The binder covers a surface of a bacterial MmcQ/YjbR family DNA-binding protein where several strands lie beside a glycine-containing loop and a short helix. The helix offers a tryptophan and a lysine, while the strands present histidines, a methionine and several charged side chains. The binder is a nanobody (VHH). All structures here are modeled, and every effect on binding is a prediction drawn from them rather than a measurement.

Target sequence: MTADEFRNLALELPGAEERSHMDHPDFRVGGKIFATLGPGEEWGMVKLTPDQQATFVEAEPEAFEPVKGGWGLKGATRVNLDTAREPGVVRALDAAWRNTAPKSLIQKYDRR

Starting nanobody: EVQLVESGGGLVQAGGSLRLSCVASGIDFSEADLAWYRQPPGNERDWVATIVDSTTDYADSVKGRFTVSRDNAKNTLYLQMNSLEPEDTATYYCWDFDDNIWGQGTLVTVSS

Folding the sequences together gives this model.
């Protein structure tokens, strides 16, 4: 998928807003980051728990891998946009959003 | 409210050494996950080194030559660069993972 497709999927989530600093886009809910696009827009990142990361990496190892530099140990997960498929990315973005969003917003979303 | 300010860049001969500093404010520095990135002229920002909790990690191109460290009393991240090569010429940035905030950068020029 493309970076624009990833961006659009992130922004479809309730309360999601895009910010950027030094041409490094991030996606926030409640002021906190749940996903980013890399500065070159060749890969994305989703903030998962370590248990969630293991599940995504096991299911689609070509698309998901831990972020290098120690952040991967905390669950930060790189999304290879060239090999990632939309259904997997939708699930990953939903999980990251649920880890980050206010509980009341999650409840409203779930009742739709 | 989060600010990162790099310093210590300059012109150095190949084989030389330099120590960069990044002073942080507006964050809980002892809990922060911080990194050094660099942007060679006309290129993308590349990861250099990370310090996450007590774990350090390095890009392959700098392993054995660069050392990242921090002084929590001074809210300062350091990058010790030894055996510098012309390919190390770049603007060096400090990055705060959780807030997606970059410093303004400090230029390192390595002459042959």

Residues are numbered sequentially along each chain, not by an antibody scheme. In the starting model, binder D33, A35, T50, V52, W95 and F97 gather around target W71. Binder D33 and D53 form salt bridges with target K74, and binder D98 with target K47, while the rest of CDR3 runs past target H21, H24, D26 and R28. Each candidate is made from and compared with the parent sequence, the best design so far.

## Candidate 1: D33H/V52I

D33H/V52I comes out behind in the prediction. In CDR1, H33 still lies against target W71 but gives up the aspartate's salt bridge to target K74. In CDR2, I52 keeps target G70 and W71 and loses K74. Binder D53 also loses its bridge to that lysine, so weaker engagement of K74 is a plausible cause. The starting design remains the parent sequence.

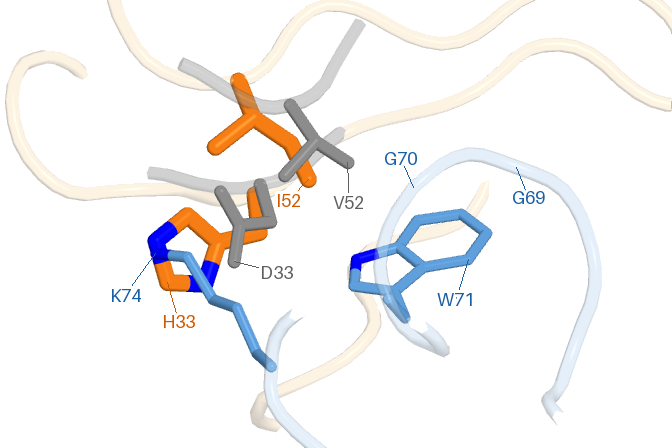
D33H and V52I beside target G69, G70, W71 and K74, with old side chains in gray, new ones in orange and target residues in blue. The close-ups each come from a single predicted structure, whose polar contacts are dashed; the text goes by what most predictions agree on, which may be fewer bonds.

## Candidate 2: L34W/D53Q

With L34W/D53Q, predicted binding is reduced. CDR1 position 34 only grazes target W71, whether leucine or tryptophan. In CDR2, neutral Q53 makes no lasting target contact where D53 pairs with target K74. The missing charge pair may explain the result, though the bulky tryptophan could also disturb the nanobody itself. Neither substitution is kept.

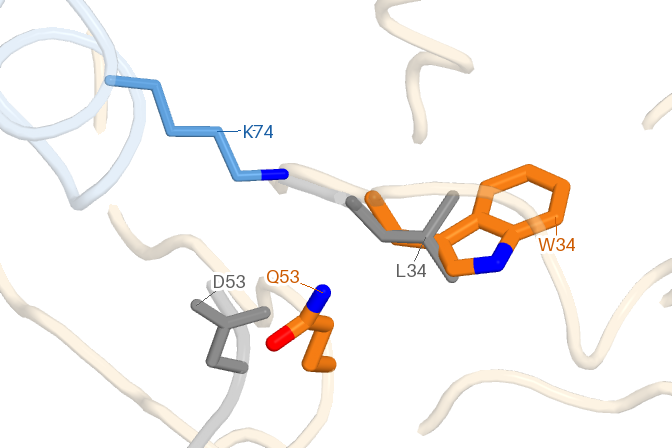
L34W and D53Q, shown with target K74.

## Candidate 3: D33N/T50K

D33N/T50K ranks far lower, and the complex cannot be modeled reliably. In the parent sequence, binder D33 pairs with target K74, and T50 in CDR2 rests on target G69 and W71. Removing an acid and adding a lysine probably suits this lysine-bearing patch poorly, but there are no new contacts to confirm that.

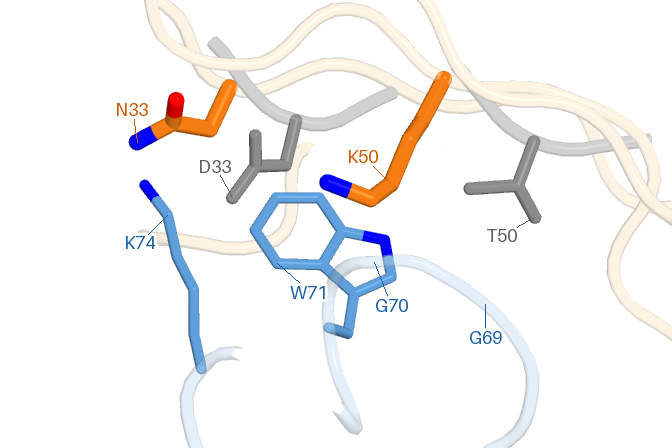
D33N and T50K with target G69, G70, W71 and K74.

## Candidate 4: D33I/F97V

For D33I/F97V, computed binding goes down sharply, with no dependable placement on the target. Isoleucine cannot reproduce the salt bridge from binder D33 to target K74. In CDR3, valine is probably too short to span target M45, K47, W71 and A76 as the phenylalanine ring does. Either loss could be responsible.

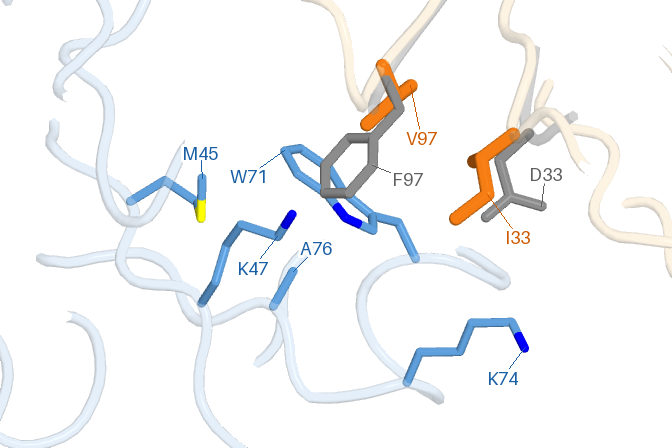
D33I and F97V with target M45, K47, W71, K74 and A76.

## Candidate 5: D33F/D99S

The D33F/D99S candidate is a much poorer predicted binder, and its bound position is uncertain. Phenylalanine puts a large neutral ring where binder D33 meets target W71 and K74. D99 in CDR3 hydrogen bonds to target R28 through its backbone, which serine could also do, but losing a negative charge near that arginine may carry its own cost.

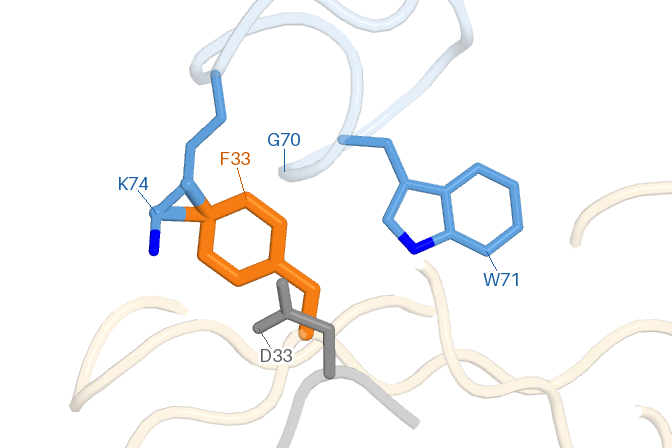
D33F, shown with target G70, W71 and K74.

## Candidate 6: T50D/F97Y

T50D/F97Y comes out ahead in the prediction and becomes the parent sequence. Binder D50 stays against target G69 and trades packing on W71 for a hydrogen bond to the backbone of G70. Glycines leave their backbone accessible, which may suit a short polar side chain. Binder Y97 keeps target W71 but loses M45, K47 and A76.

Elsewhere, framework D46 gains a salt bridge to target K68, and binder D53 now packs against target K74. Binder R45 and Y93 lose interactions with target M22, and binder D57 eases off target G69. The new polar contacts plausibly outweigh these losses, although the two substitutions are not tested separately.

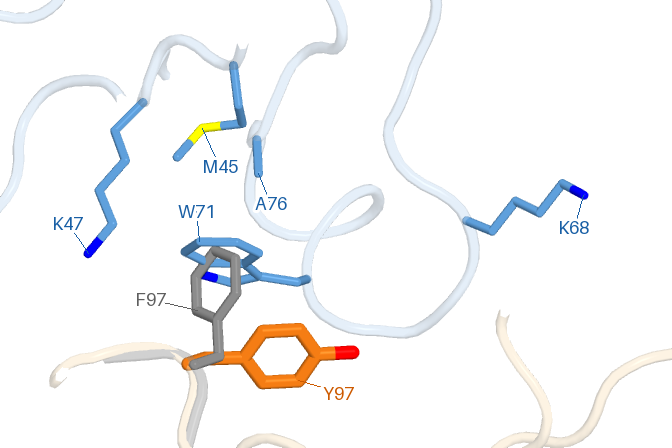
F97Y among target M45, K47, K68, W71 and A76.

## Candidate 7: Y97F/N100Q

Y97F/N100Q ranks far below the new parent sequence and yields no trustworthy bound structure. In CDR3, N100 hydrogen bonds to the backbone of target H24 and to target D26. Glutamine carries the same amide one carbon farther out and may overshoot these partners. Since F97 already fits in the starting model, N100Q is the likelier cause.

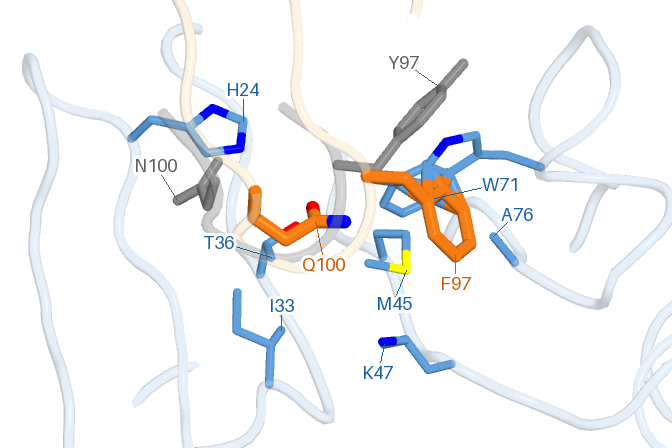
Y97F and N100Q with target H24, I33, T36, M45, K47, W71 and A76.

## Candidate 8: D33A/D50S

D33A/D50S leaves predicted binding greatly reduced and the docking unresolved. Alanine removes the CDR1 charge that pairs with target K74, and serine may be too short to keep the bond from binder D50 to the target G70 backbone. Stripping both acids from the face that meets the helix probably weakens its electrostatic fit.

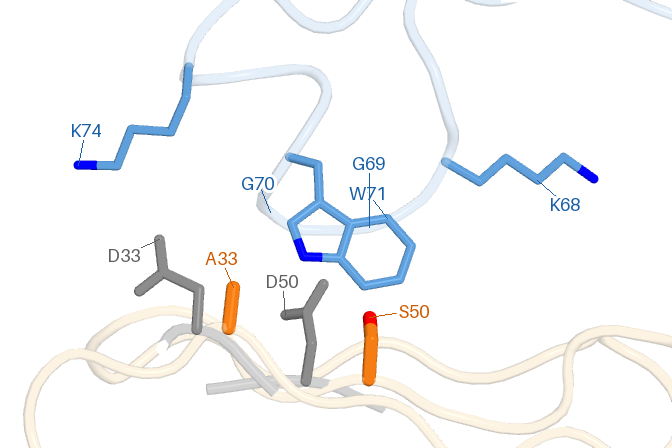
D33A and D50S with target K68, G69, G70, W71 and K74.

## Candidate 9: V52W/D57N

V52W/D57N, both in CDR2, falls well behind in the prediction. Binder W52 touches target G70 and K74 just as valine does, and N57 remains at the fringe, brushing target G70. Binder D50 gains packing on target W71, while binder D53 loses its packing on target K74. Crowding or the lost charge may contribute, but these modest shifts do not explain so large a drop.

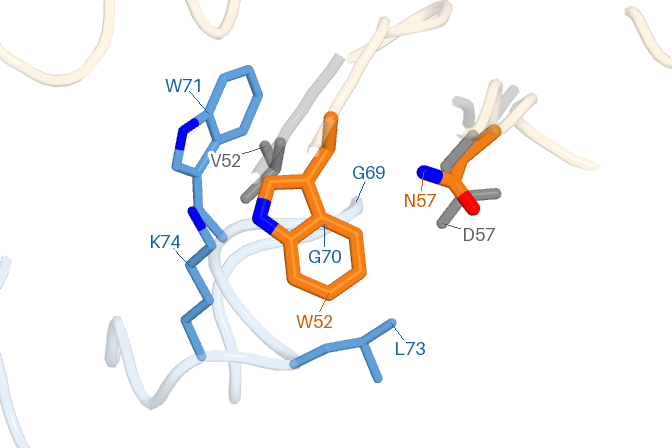
V52W and D57N beside target G69, G70, W71, L73 and K74.

## Candidate 10: D50T/Y97M

D50T/Y97M gives a poorer predicted binder. The flexible binder M97 reaches target M45 and A76 as well as W71. However, binder T50 only skims target K68 through W71, without the hydrogen bond to G70, and the bridge from binder D46 to target K68 disappears. Broader hydrophobic contact in CDR3 apparently does not make up for these polar losses.

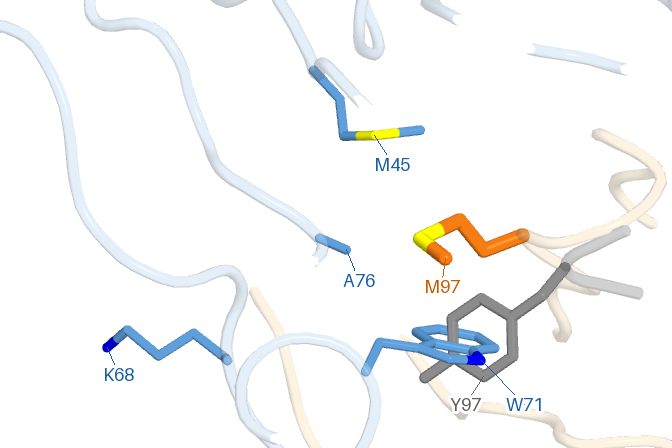
Y97M among target M45, K68, W71 and A76.

## Candidate 11: D50N/N100F

With D50N/N100F, computed binding goes down steeply, and no convincing complex emerges. Asparagine preserves the size of binder D50 beside target G69 and G70 but removes its charge. At binder position 100, phenylalanine has no side-chain hydrogen bonding to offer target H24 or D26, and a large nonpolar ring is probably a poor neighbor for that acid.

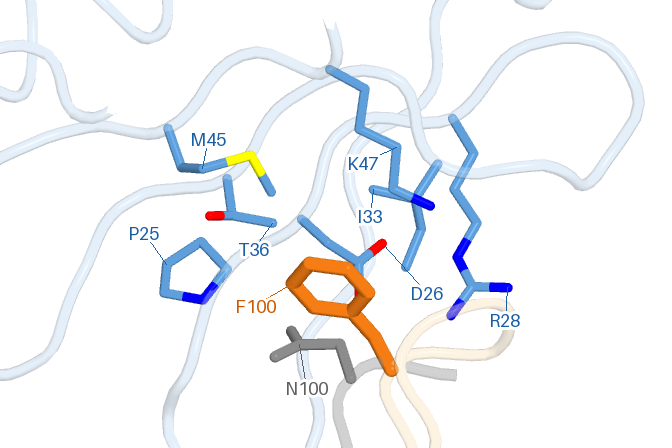
N100F with target P25, D26, R28, I33, T36, M45 and K47.

## Candidate 12: D50E/Y97F

D50E/Y97F ranks much lower than the parent sequence. Binder E50 keeps target G69 and the hydrogen bond to G70 and adds packing on W71, while binder F97 recovers target M45, K47 and A76. The visible loss is the salt bridge from binder D46 to target K68. The longer acid may shift the fit against the loop, but the contacts alone hardly account for the size of the effect.

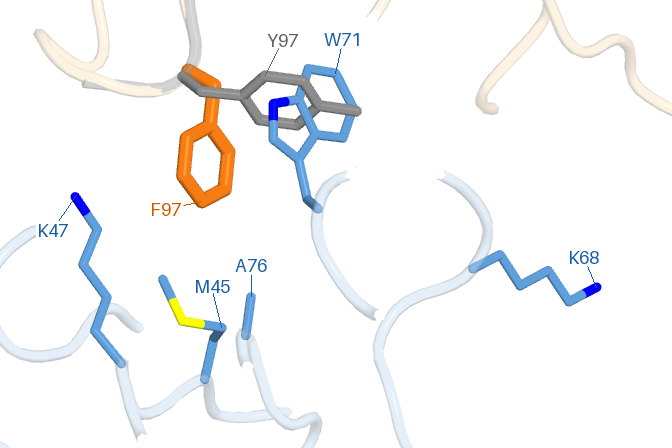
Y97F beside target M45, K47, K68, W71 and A76.

## Candidate 13: Y97K/N100S

For Y97K/N100S, predicted binding is strongly reduced, and the model settles on no reliable arrangement. Lysine replaces the binder ring that rests on target W71 and brings positive charge near target K47. Serine may not reach both target H24 and D26 as binder N100 does. Both CDR3 changes are plausible liabilities.

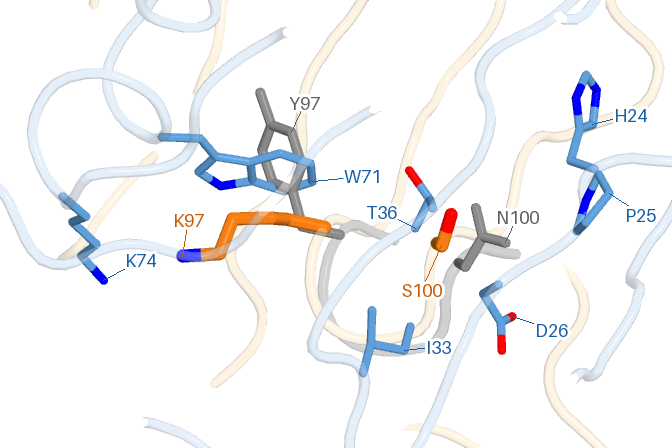
Y97K and N100S with target H24, P25, D26, I33, T36, W71 and K74.

## Candidate 14: N100L/I101L

N100L/I101L comes out far behind in the prediction, with no well-defined binding position. Leucine is close to asparagine in size but lacks the amide, suggesting that filling the space near target H24 and D26 is not enough. I101L is a milder change to the binder residue that lies on target H21, though its share cannot be separated.

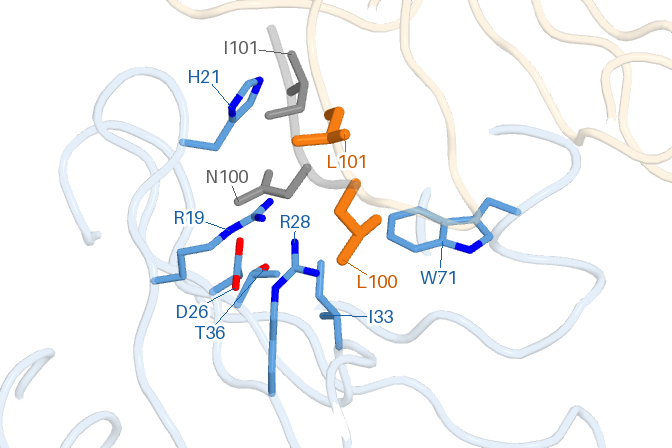
N100L and I101L with target R19, H21, D26, R28, I33, T36 and W71.

## Candidate 15: D50Y/N100D

D50Y/N100D is a far poorer predicted binder and cannot be placed with confidence. Tyrosine may be too large for the site where binder D50 meets target G69 and G70. Aspartate at binder position 100 replaces a hydrogen bond donor with a negative charge next to target D26, where repulsion is likely.

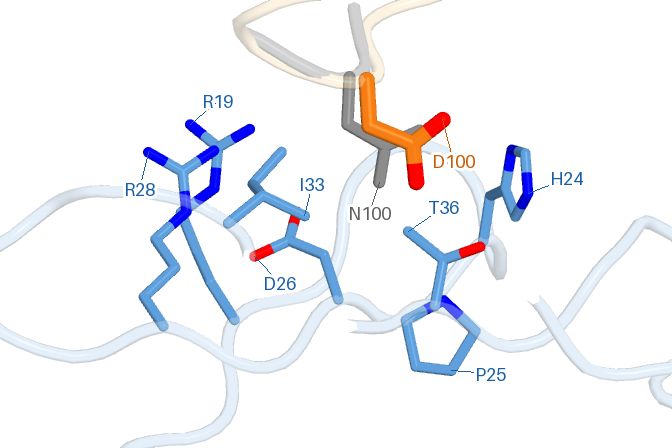
N100D, laid onto the parent sequence's pose, with target R19, H24, P25, D26, R28, I33 and T36.

## Candidate 16: D57S/D99Y

D57S/D99Y sends computed binding down by a wide margin. Binder S57 has only glancing contact with target G70, and binder Y99 retains the backbone hydrogen bond to target R28, so the contacts leave the result unexplained. Both substitutions remove a negative charge, and weaker long-range attraction to the target's lysines and arginine is one possibility.

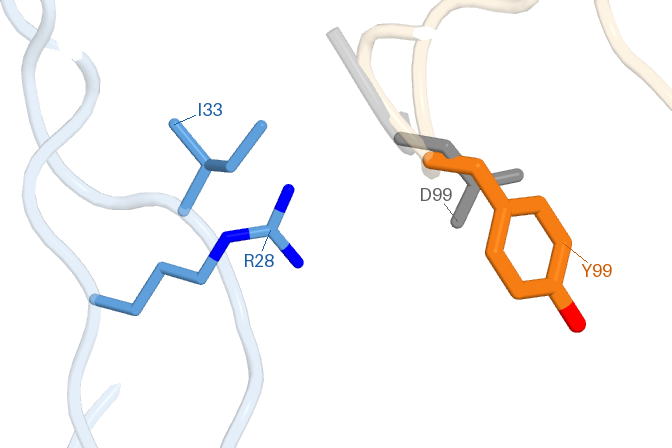
D99Y beside target R28 and I33.

## Candidate 17: N100H/I101L

N100H/I101L ranks far lower. Binder H100 keeps the hydrogen bond to the target H24 backbone and spreads across H24, P25, D26, I33 and T36, but no longer hydrogen bonds to D26. Binder L101 still lies on target H21, while binder D46 loses its bridge to target K68. The added packing seems a poor exchange for those polar interactions.

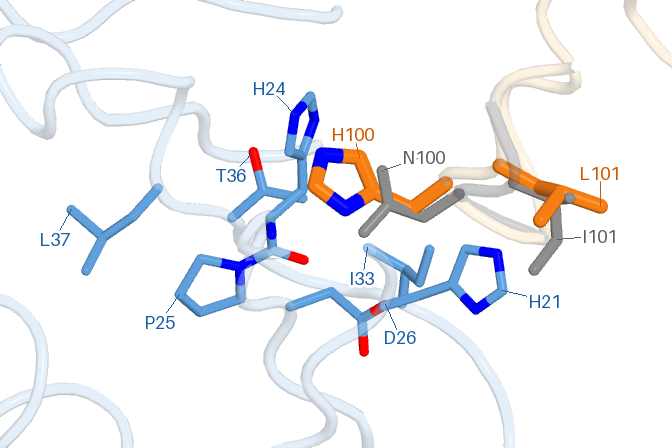
N100H and I101L among target H21, H24, P25, D26, I33, T36 and L37.

## Candidate 18: D57Y/Y97F

With D57Y/Y97F, predicted binding is improved, and both substitutions are kept. In CDR2, Y57 settles against target G70 and L73, which the aspartate only brushes. Binder F97 again spans target M45, K47, W71 and A76. A larger ring plausibly suits the nonpolar edge of the helix, and dropping the hydroxyl at binder position 97 may suit the largely nonpolar patch there. Y97F also appears in candidates 7 and 12, so it does not guarantee a gain, and neither substitution can take sole credit.

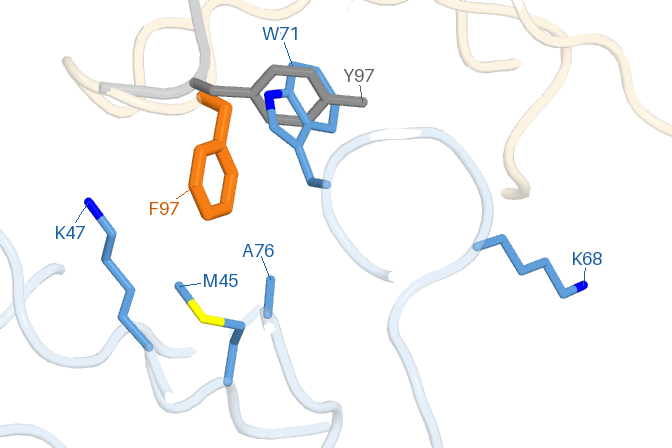
Y97F among target M45, K47, K68, W71 and A76.

## The resulting design

Candidate 18 is the best overall and ranks far higher than the starting nanobody, with a moderately confident modeled interface. It differs from the start by T50D/D57Y, since binder position 97 has returned to phenylalanine.

Final nanobody: EVQLVESGGGLVQAGGSLRLSCVASGIDFSEADLAWYRQPPGNERDWVADIVDSTTYYADSVKGRFTVSRDNAKNTLYLQMNSLEPEDTATYYCWDFDDNIWGQGTLVTVSS

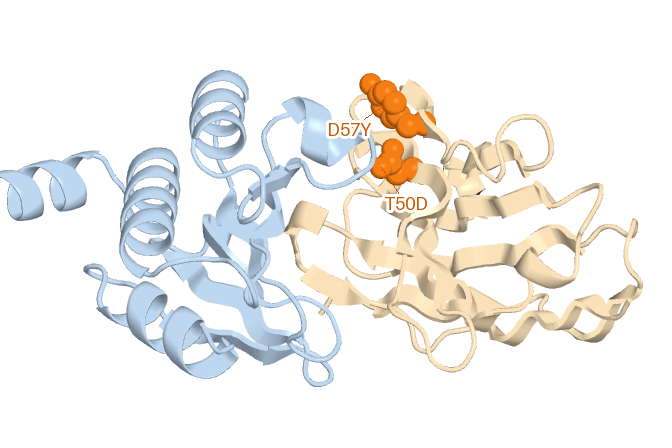
The whole final complex, with the target in pale blue, the binder in pale orange and side chains that differ from the start as orange spheres.

## What the predictions favor

The predictions favor a binder that surrounds target W71 with hydrophobic side chains and meets the nearby lysines with acids. Binder A35, V52, W95 and F97 supply the packing, with F97 also covering target M45 and A76. Binder D33 and D53 pair with target K74, binder D98 with target K47, and binder D46 with target K68.

In CDR2, the favored combination is a short acid at position 50, hydrogen bonded to the target G70 backbone, and a tyrosine at 57 against target G70 and L73. In CDR3, it is an uncharged aromatic ring at 97 and an asparagine at 100 that links target H24 and D26.

The predictions disfavor replacing binder D33, D50 or N100, even with close relatives in the case of the latter two, as well as removing the acids at 53 or 99, enlarging V52, or adding lysine opposite the target's own. Every candidate carries two substitutions, so these single-position preferences remain inferences. Across them, extra packing does not improve predicted binding when it comes with the loss of a salt bridge to target K68 or K74.